# A nanobody against an SRPBCC family protein from Undibacterium

Target, possibly one domain of the full protein: MSSTEKAMQRQLIEAETNYVLKAPCSRVFAYLSNPANDKIWQGSCVDAQLHAPQPAAGAEYSIKFSFLGRKMDFRARILEVQPESSYAFEVLDGPFYYKGQYRFEADGQHTRIHWHFAAEPGKFFGILPASILRKVLVSQIEKDFITLDRLLAA

Starting nanobody: DVQLVESGGGLVQPGGSLRLSCAASGRTFSLYAMGWFRQAPGKEREFVVAINWLGTTYDAVSLEGRFTISRDNAKNTVYLQINSLRPEDTAVYYCASPGSIRTEDVYSLDEYDYWGQGTLVTVSS

Computed backbone of the complex, before any changes:
Amino acid sequence: MSSTEKAMQRQLIEAETNYVLKAPCSRVFAYLSNPANDKIWQGSCVDAQLHAPQPAAGAEYSIKFSFLGRKMDFRARILEVQPESSYAFEVLDGPFYYKGQYRFEADGQHTRIHWHFAAEPGKFFGILPASILRKVLVSQIEKDFITLDRLLAA
Amino acid sequence: DVQLVESGGGLVQPGGSLRLSCAASGRTFSLYAMGWFRQAPGKEREFVVAINWLGTTYDAVSLEGRFTISRDNAKNTVYLQINSLRPEDTAVYYCASPGSIRTEDVYSLDEYDYWGQGTLVTVSS
Repeated sequence: MSSTEKAMQRQLIEAETNYVLKAPCSRVFAYLSNPANDKIWQGSCVDAQLHAPQPAAGAEYSIKFSFLGRKMDFRARILEVQPESSYAFEVLDGPFYYKGQYRFEADGQHTRIHWHFAAEPGKFFGILPASILRKVLVSQIEKDFITLDRLLAA
Repeated sequence: DVQLVESGGGLVQPGGSLRLSCAASGRTFSLYAMGWFRQAPGKEREFVVAINWLGTTYDAVSLEGRFTISRDNAKNTVYLQINSLRPEDTAVYYCASPGSIRTEDVYSLDEYDYWGQGTLVTVSS
């Protein structure tokens, strides 16, 4: 494939949002930076398993999603674990590539999170427009943050 | 149209320093790796430095840390700081970027789909 054809097949979906959780940053970071917990707080996550004793840069995990009527199985890797500051991840294997980052800031006894996500799904979701995919992704993660907020308040 | 435009090359004396810039346009580069390569007369293009989307940097060990990459995502610009310049650093310097947000091997020319036209750095002997 030519460089132009490769670029055209790499449709980019980029989404981001901010949210304030009512738990301290240390609690939010510890819970969220463990991808095995994703099946508990993320509505589209059907399963998640960490393949290491603890989350750390280079650790691999398996994660399964059901989203927009599609089931997806991924093997992924943690890219960055900066305590109470940043957690990043990427796909190693699966139906398409994605990567993401959570940034954390303490806000008194609360936590401000910035979520930034990018994927190159190609035609995996058919002809669904990128703008719609982006909006659905943001809506889903915001619902997930509400769930996480409730979990950490208990 | 993705475009990369290098600037800042010129004639410098040995032991000097130089800062190159790479202006990127046609897409937001904050999610992509960026690299610098160089090609001396009669030689193959070789890896110098790269920076990934999280700010992690990679350099060629043979260059002994004299080359530092940084990026300014708000300006879609990447910089190459060259210190302790030597005559063997004389080359055309190229900025490059992959076509995908996936980064597998920043050291390989094959990772990079977009290239600038280059800027010449000449170190007097």

The site is mostly β-strand, mixing the target's Leu79, Ala88, Tyr97 and Ala118 with polar Glu14, Lys99, Gln101 and His116. Target loops contribute Leu12 and Glu120, and a helix supplies Arg10. Numbering is sequential along each chain and follows no antibody scheme. All structures and mutation effects here are computed predictions, not measurements.

Each variant is compared with the parent sequence, meaning the best design at that point.

## CDR3 and the target helix

G99D/D113E leaves predicted binding about the same. The binder's new Asp99 forms a salt bridge with target Arg10, which glycine only grazed, while residue 113 moves its own bridge from Arg10 to target Lys6. The extra charge pair brings no net benefit, and the parent sequence stays.

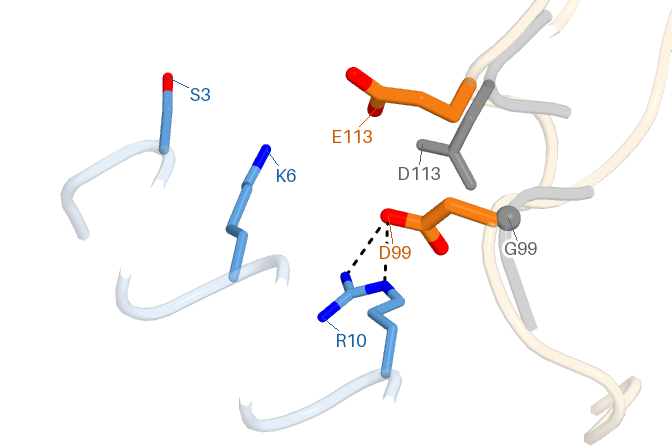
G99D/D113E, with old side chains gray and new ones orange, beside target Ser3, Lys6 and Arg10 in blue. These views use one predicted model apiece and draw its polar contacts as dashes; only those that persist from model to model count as bonds in the text.

T103V also scores level with the parent sequence and is not kept. Neither threonine nor the similarly shaped valine makes lasting contact with the target.

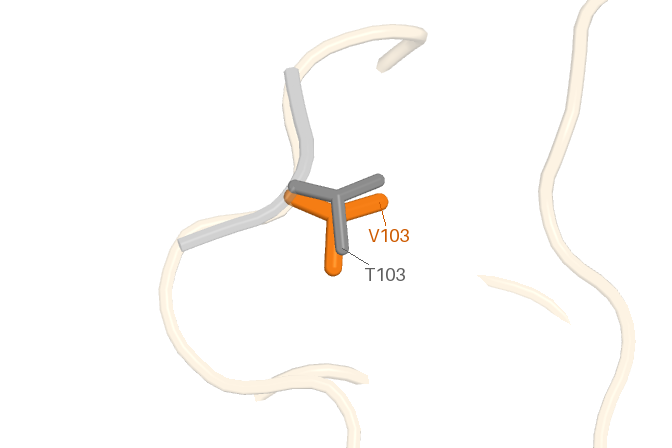
T103V, with no target residue near enough to draw.

## CDR1 and CDR3 around target Lys99

L31V/I101S is predicted to bind worse. In the parent sequence, Leu31 lies against target Leu12, Glu14, His116 and Ala118, while Ile101 nestles among target Leu12, Tyr97, Lys99, Ala118, Ala119 and Glu120. Both mutations remove nonpolar surface, so either could explain why the variant has no reliable placement.

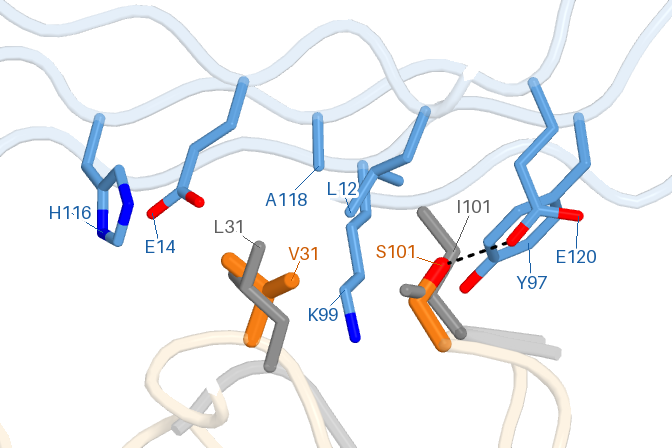
L31V/I101S among target Leu12, Glu14, Tyr97, Lys99 and Ala118.

With L31M/I101N, predicted affinity again falls, and the binding geometry is uncertain. Methionine preserves the hydrophobic character of binder position 31, whereas asparagine puts an amide where Ile101 was packed. Asparagine is the likelier culprit, though this pair cannot separate them.

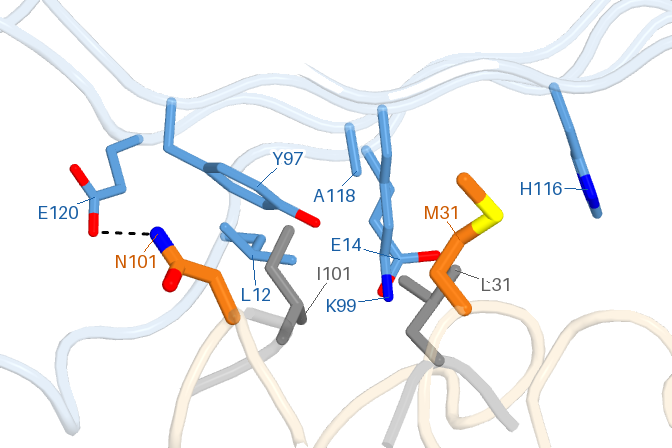
L31M/I101N near target Leu12, Tyr97, Lys99, His116 and Glu120.

L31D alone is a far poorer predicted binder, with no dependable pose. The binder presumably loses leucine's packing against target Leu12 and Ala118, while bringing a negative charge close to target Glu14.

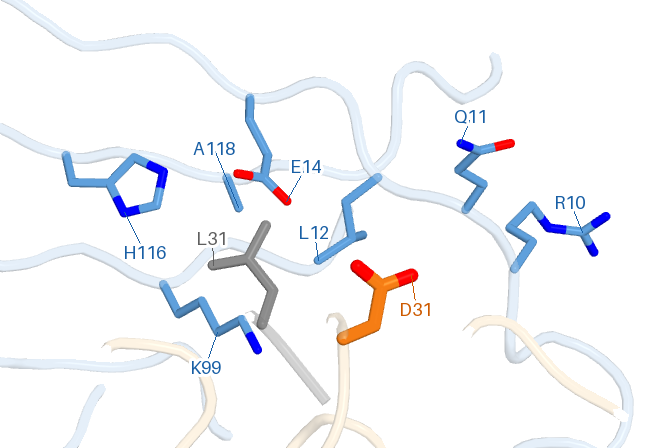
L31D beside target Leu12, Glu14, Lys99, His116 and Ala118.

I101N by itself makes predicted binding far weaker, and the model cannot settle on a complex. Binder Ile101 makes backbone hydrogen bonds with target Lys99 and Glu120. Asparagine could in principle keep these, so the loss suggests that hydrophobic packing is what holds this segment in place.

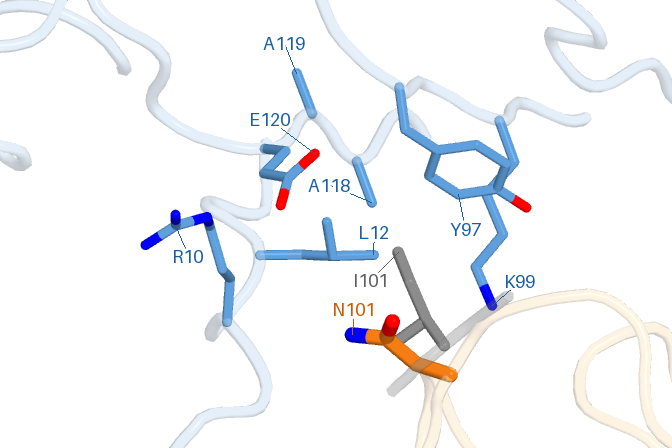
I101N among target Leu12, Tyr97, Lys99, Ala118 and Glu120.

## CDR2 and the CDR3 contacts with target Arg10

L54Y/S100N scores below the parent sequence. Binder Leu54 originally rests on target Leu79, Ala88 and Gln101, and binder Ser100 touches target Arg10 and hydrogen-bonds to Glu120. Both replacements are larger and may crowd these spots, but there is no trustworthy pose to check.

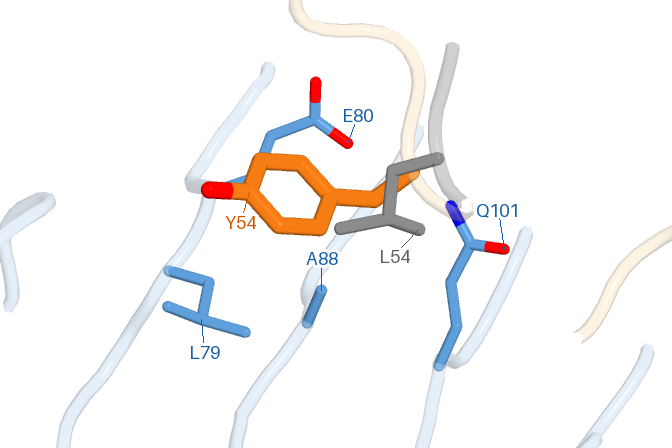
L54Y beside target Leu79, Glu80, Ala88 and Gln101.

For G99R/S100N, predicted binding is weaker too, and the nanobody's position is unresolved. Binder Arg99 might repel target Arg10, or asparagine might disturb the hydrogen bond to target Glu120. S100N is common to both losses but is not tested alone.

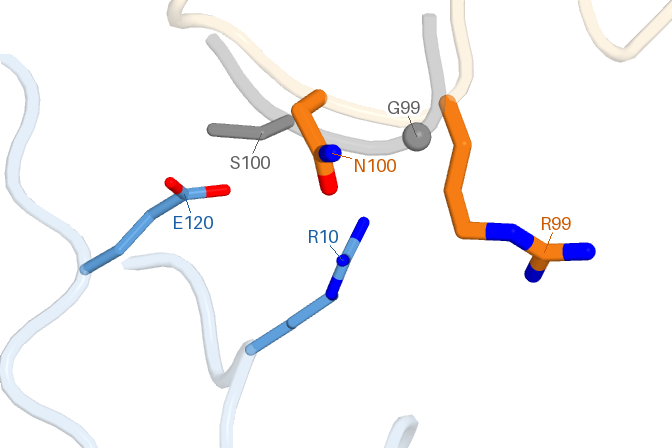
G99R/S100N with target Arg10 and Glu120.

## Along the CDR3 loop

Y107R is predicted to bind far better and becomes the parent sequence. Neither tyrosine nor arginine at this binder position touches the target consistently, so direct contacts do not explain the gain.

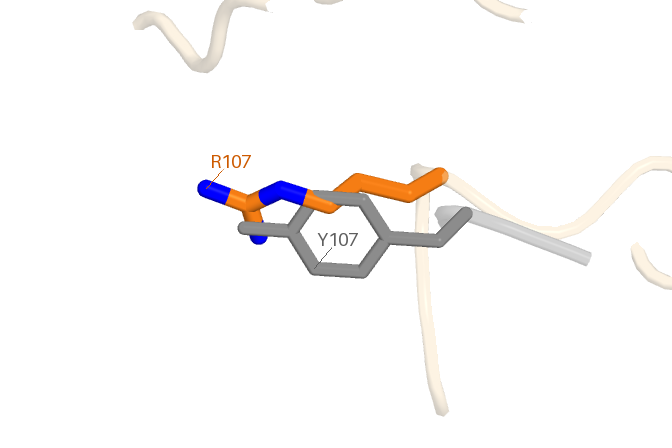
Y107R, with no target residue within drawing distance.

Against this new parent sequence, I101H/R102Y makes predicted affinity fall sharply. Binder Arg102 had leaned on target Tyr97 and hydrogen-bonded to the backbone of target Leu92. Tyrosine may not reproduce that bond, and histidine's polar ring may fit the isoleucine site badly. No convincing complex emerges to distinguish these effects.

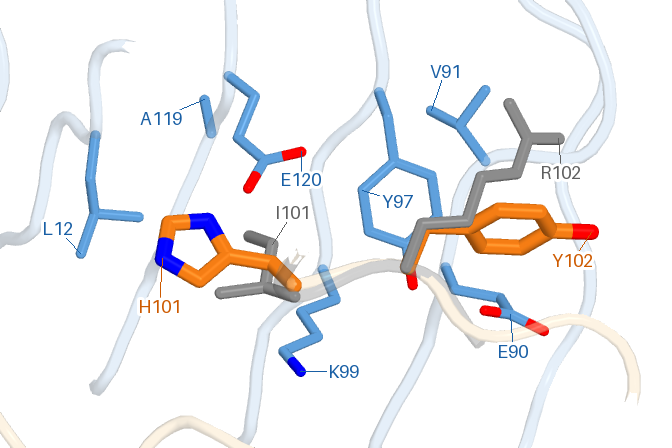
I101H/R102Y laid onto the parent sequence's pose, near target Leu12, Val91, Tyr97 and Lys99.

I101P/R102G likewise scores far below the parent sequence and cannot be placed reliably. Proline lacks the amide hydrogen that binder residue 101 probably uses in backbone pairing, and glycine discards the arginine side chain. Either could be costly.

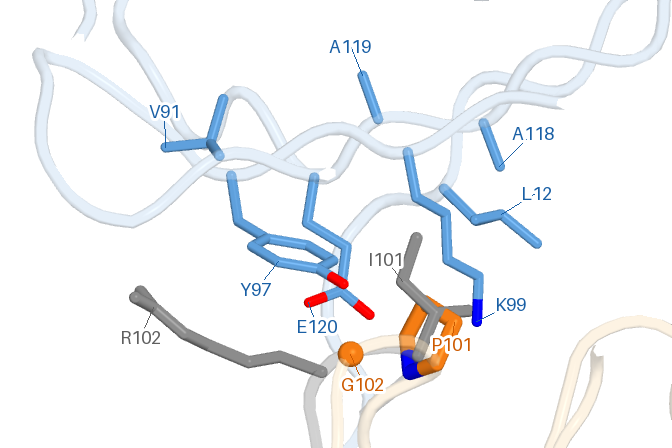
I101P/R102G overlaid on the parent sequence's pose, with target Tyr97, Lys99 and Glu120.

G99Q leaves predicted affinity essentially unchanged and is dropped. The binder's glycine only brushed target Glu120, whereas glutamine lies against target Arg10 and hydrogen-bonds to it. Polar contacts here may gain little because they compete with water.

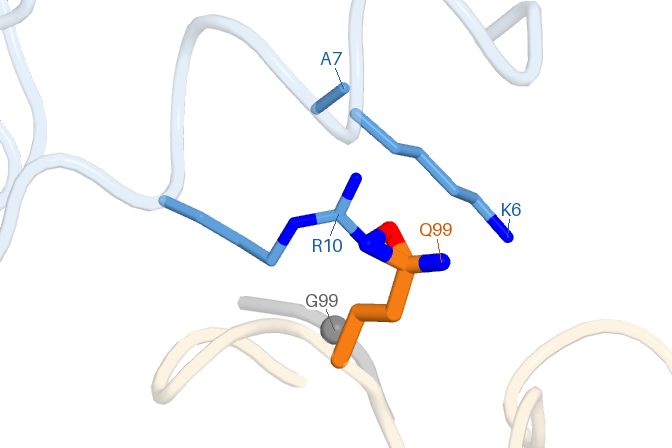
G99Q near target Lys6, Ala7 and Arg10.

## The binder loops across the strands

L31I/T103V is a better predicted binder, and both mutations are carried forward. Binder Ile31 retains contact with target Leu12 and Glu14 and the backbone hydrogen bond to Lys99, but gives up His116 and Ala118. Binder Val103 still has no steady partner. Since T103V was neutral in the starting background, L31I is the likelier cause, although the contacts do not show why.

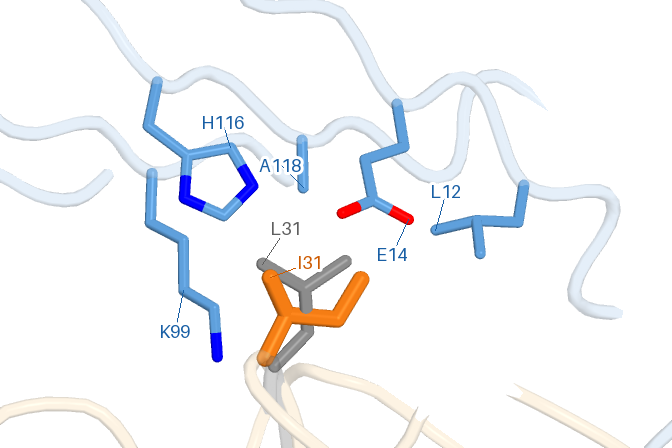
L31I among target Leu12, Glu14, Lys99, His116 and Ala118.

With L54E/I101V, predicted binding is far weaker and no pose is well supported. Glutamate brings charge to the target's nonpolar Leu79 and Ala88, while valine shortens the binder's closely packed residue 101. The loss cannot be assigned to either alone.

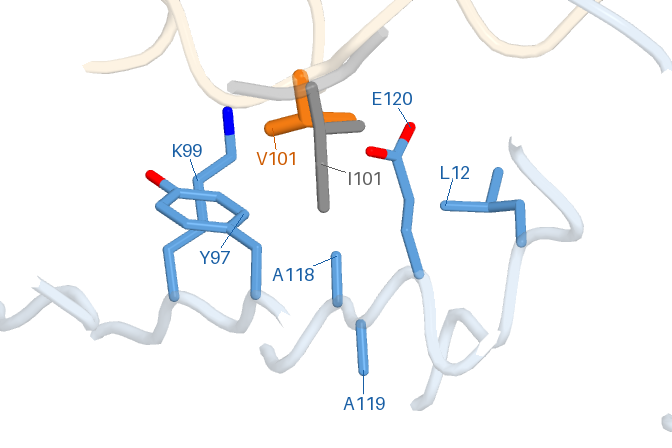
I101V laid onto the parent sequence's pose, among target Leu12, Tyr97, Lys99 and Ala118.

Predicted affinity rises with I31M/Y32F, which becomes the parent sequence. Binder Met31 keeps the contact with target Glu14 and the backbone bond, leaves Leu12, and now packs against Lys99, His116, Phe117 and Ala118. Binder Phe32 settles onto target Leu12, which tyrosine scarcely reached, and binder Ser30 gains a hydrogen bond to target Glu14. The flexible methionine seems to extend over the strands while phenylalanine covers the leucine, but their separate contributions are unknown.

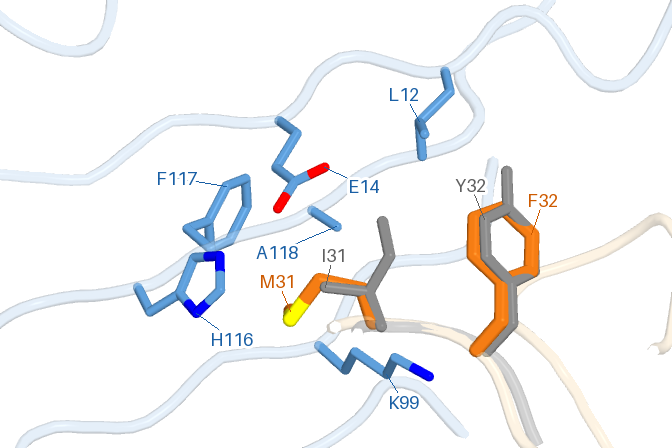
I31M/Y32F with target Leu12, Glu14, Lys99, His116, Phe117 and Ala118.

## The base of CDR3

D113Q is predicted to bind about as well as the parent sequence and is not adopted. Binder Asp113 no longer holds its original salt bridge to target Arg10, and glutamine only skims that arginine, so little appears to be at stake.

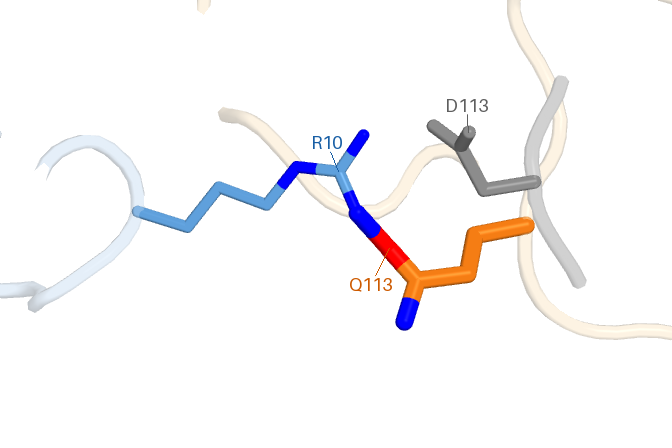
D113Q beside target Arg10.

## The whole interface

The best design carries L31M/Y32F/T103V/Y107R. It is predicted to bind far better than the start, with a confidently modelled interface.

Final nanobody: DVQLVESGGGLVQPGGSLRLSCAASGRTFSMFAMGWFRQAPGKEREFVVAINWLGTTYDAVSLEGRFTISRDNAKNTVYLQINSLRPEDTAVYYCASPGSIRVEDVRSLDEYDYWGQGTLVTVSS

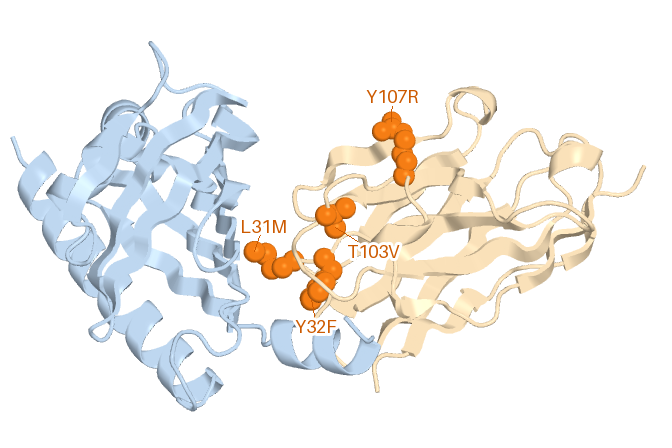
The final complex, with the target pale blue, the binder pale orange and side chains that differ from the start as orange spheres.

The predictions favor hydrophobic side chains at binder positions 31 and 101, both making backbone hydrogen bonds to target Lys99. At 101, every variant lacking isoleucine fares worse. At 31, leucine and isoleucine both serve, and methionine paired with Phe32 does best.

Around these, the favored binder keeps Trp53 and Leu54 against target Leu79 and Gln101, small Ser100 bonded to target Glu120, and long Arg102 over target Tyr97, though none is tested singly. Binder Arg107 is strongly favored despite having no steady contact.

The predictions argue against aspartate at binder position 31 and asparagine at 101, and less directly against charge or extra bulk at 54 and enlargement of Ser100. Adding polar contacts to target Arg10 from binder position 99 offers no predicted gain.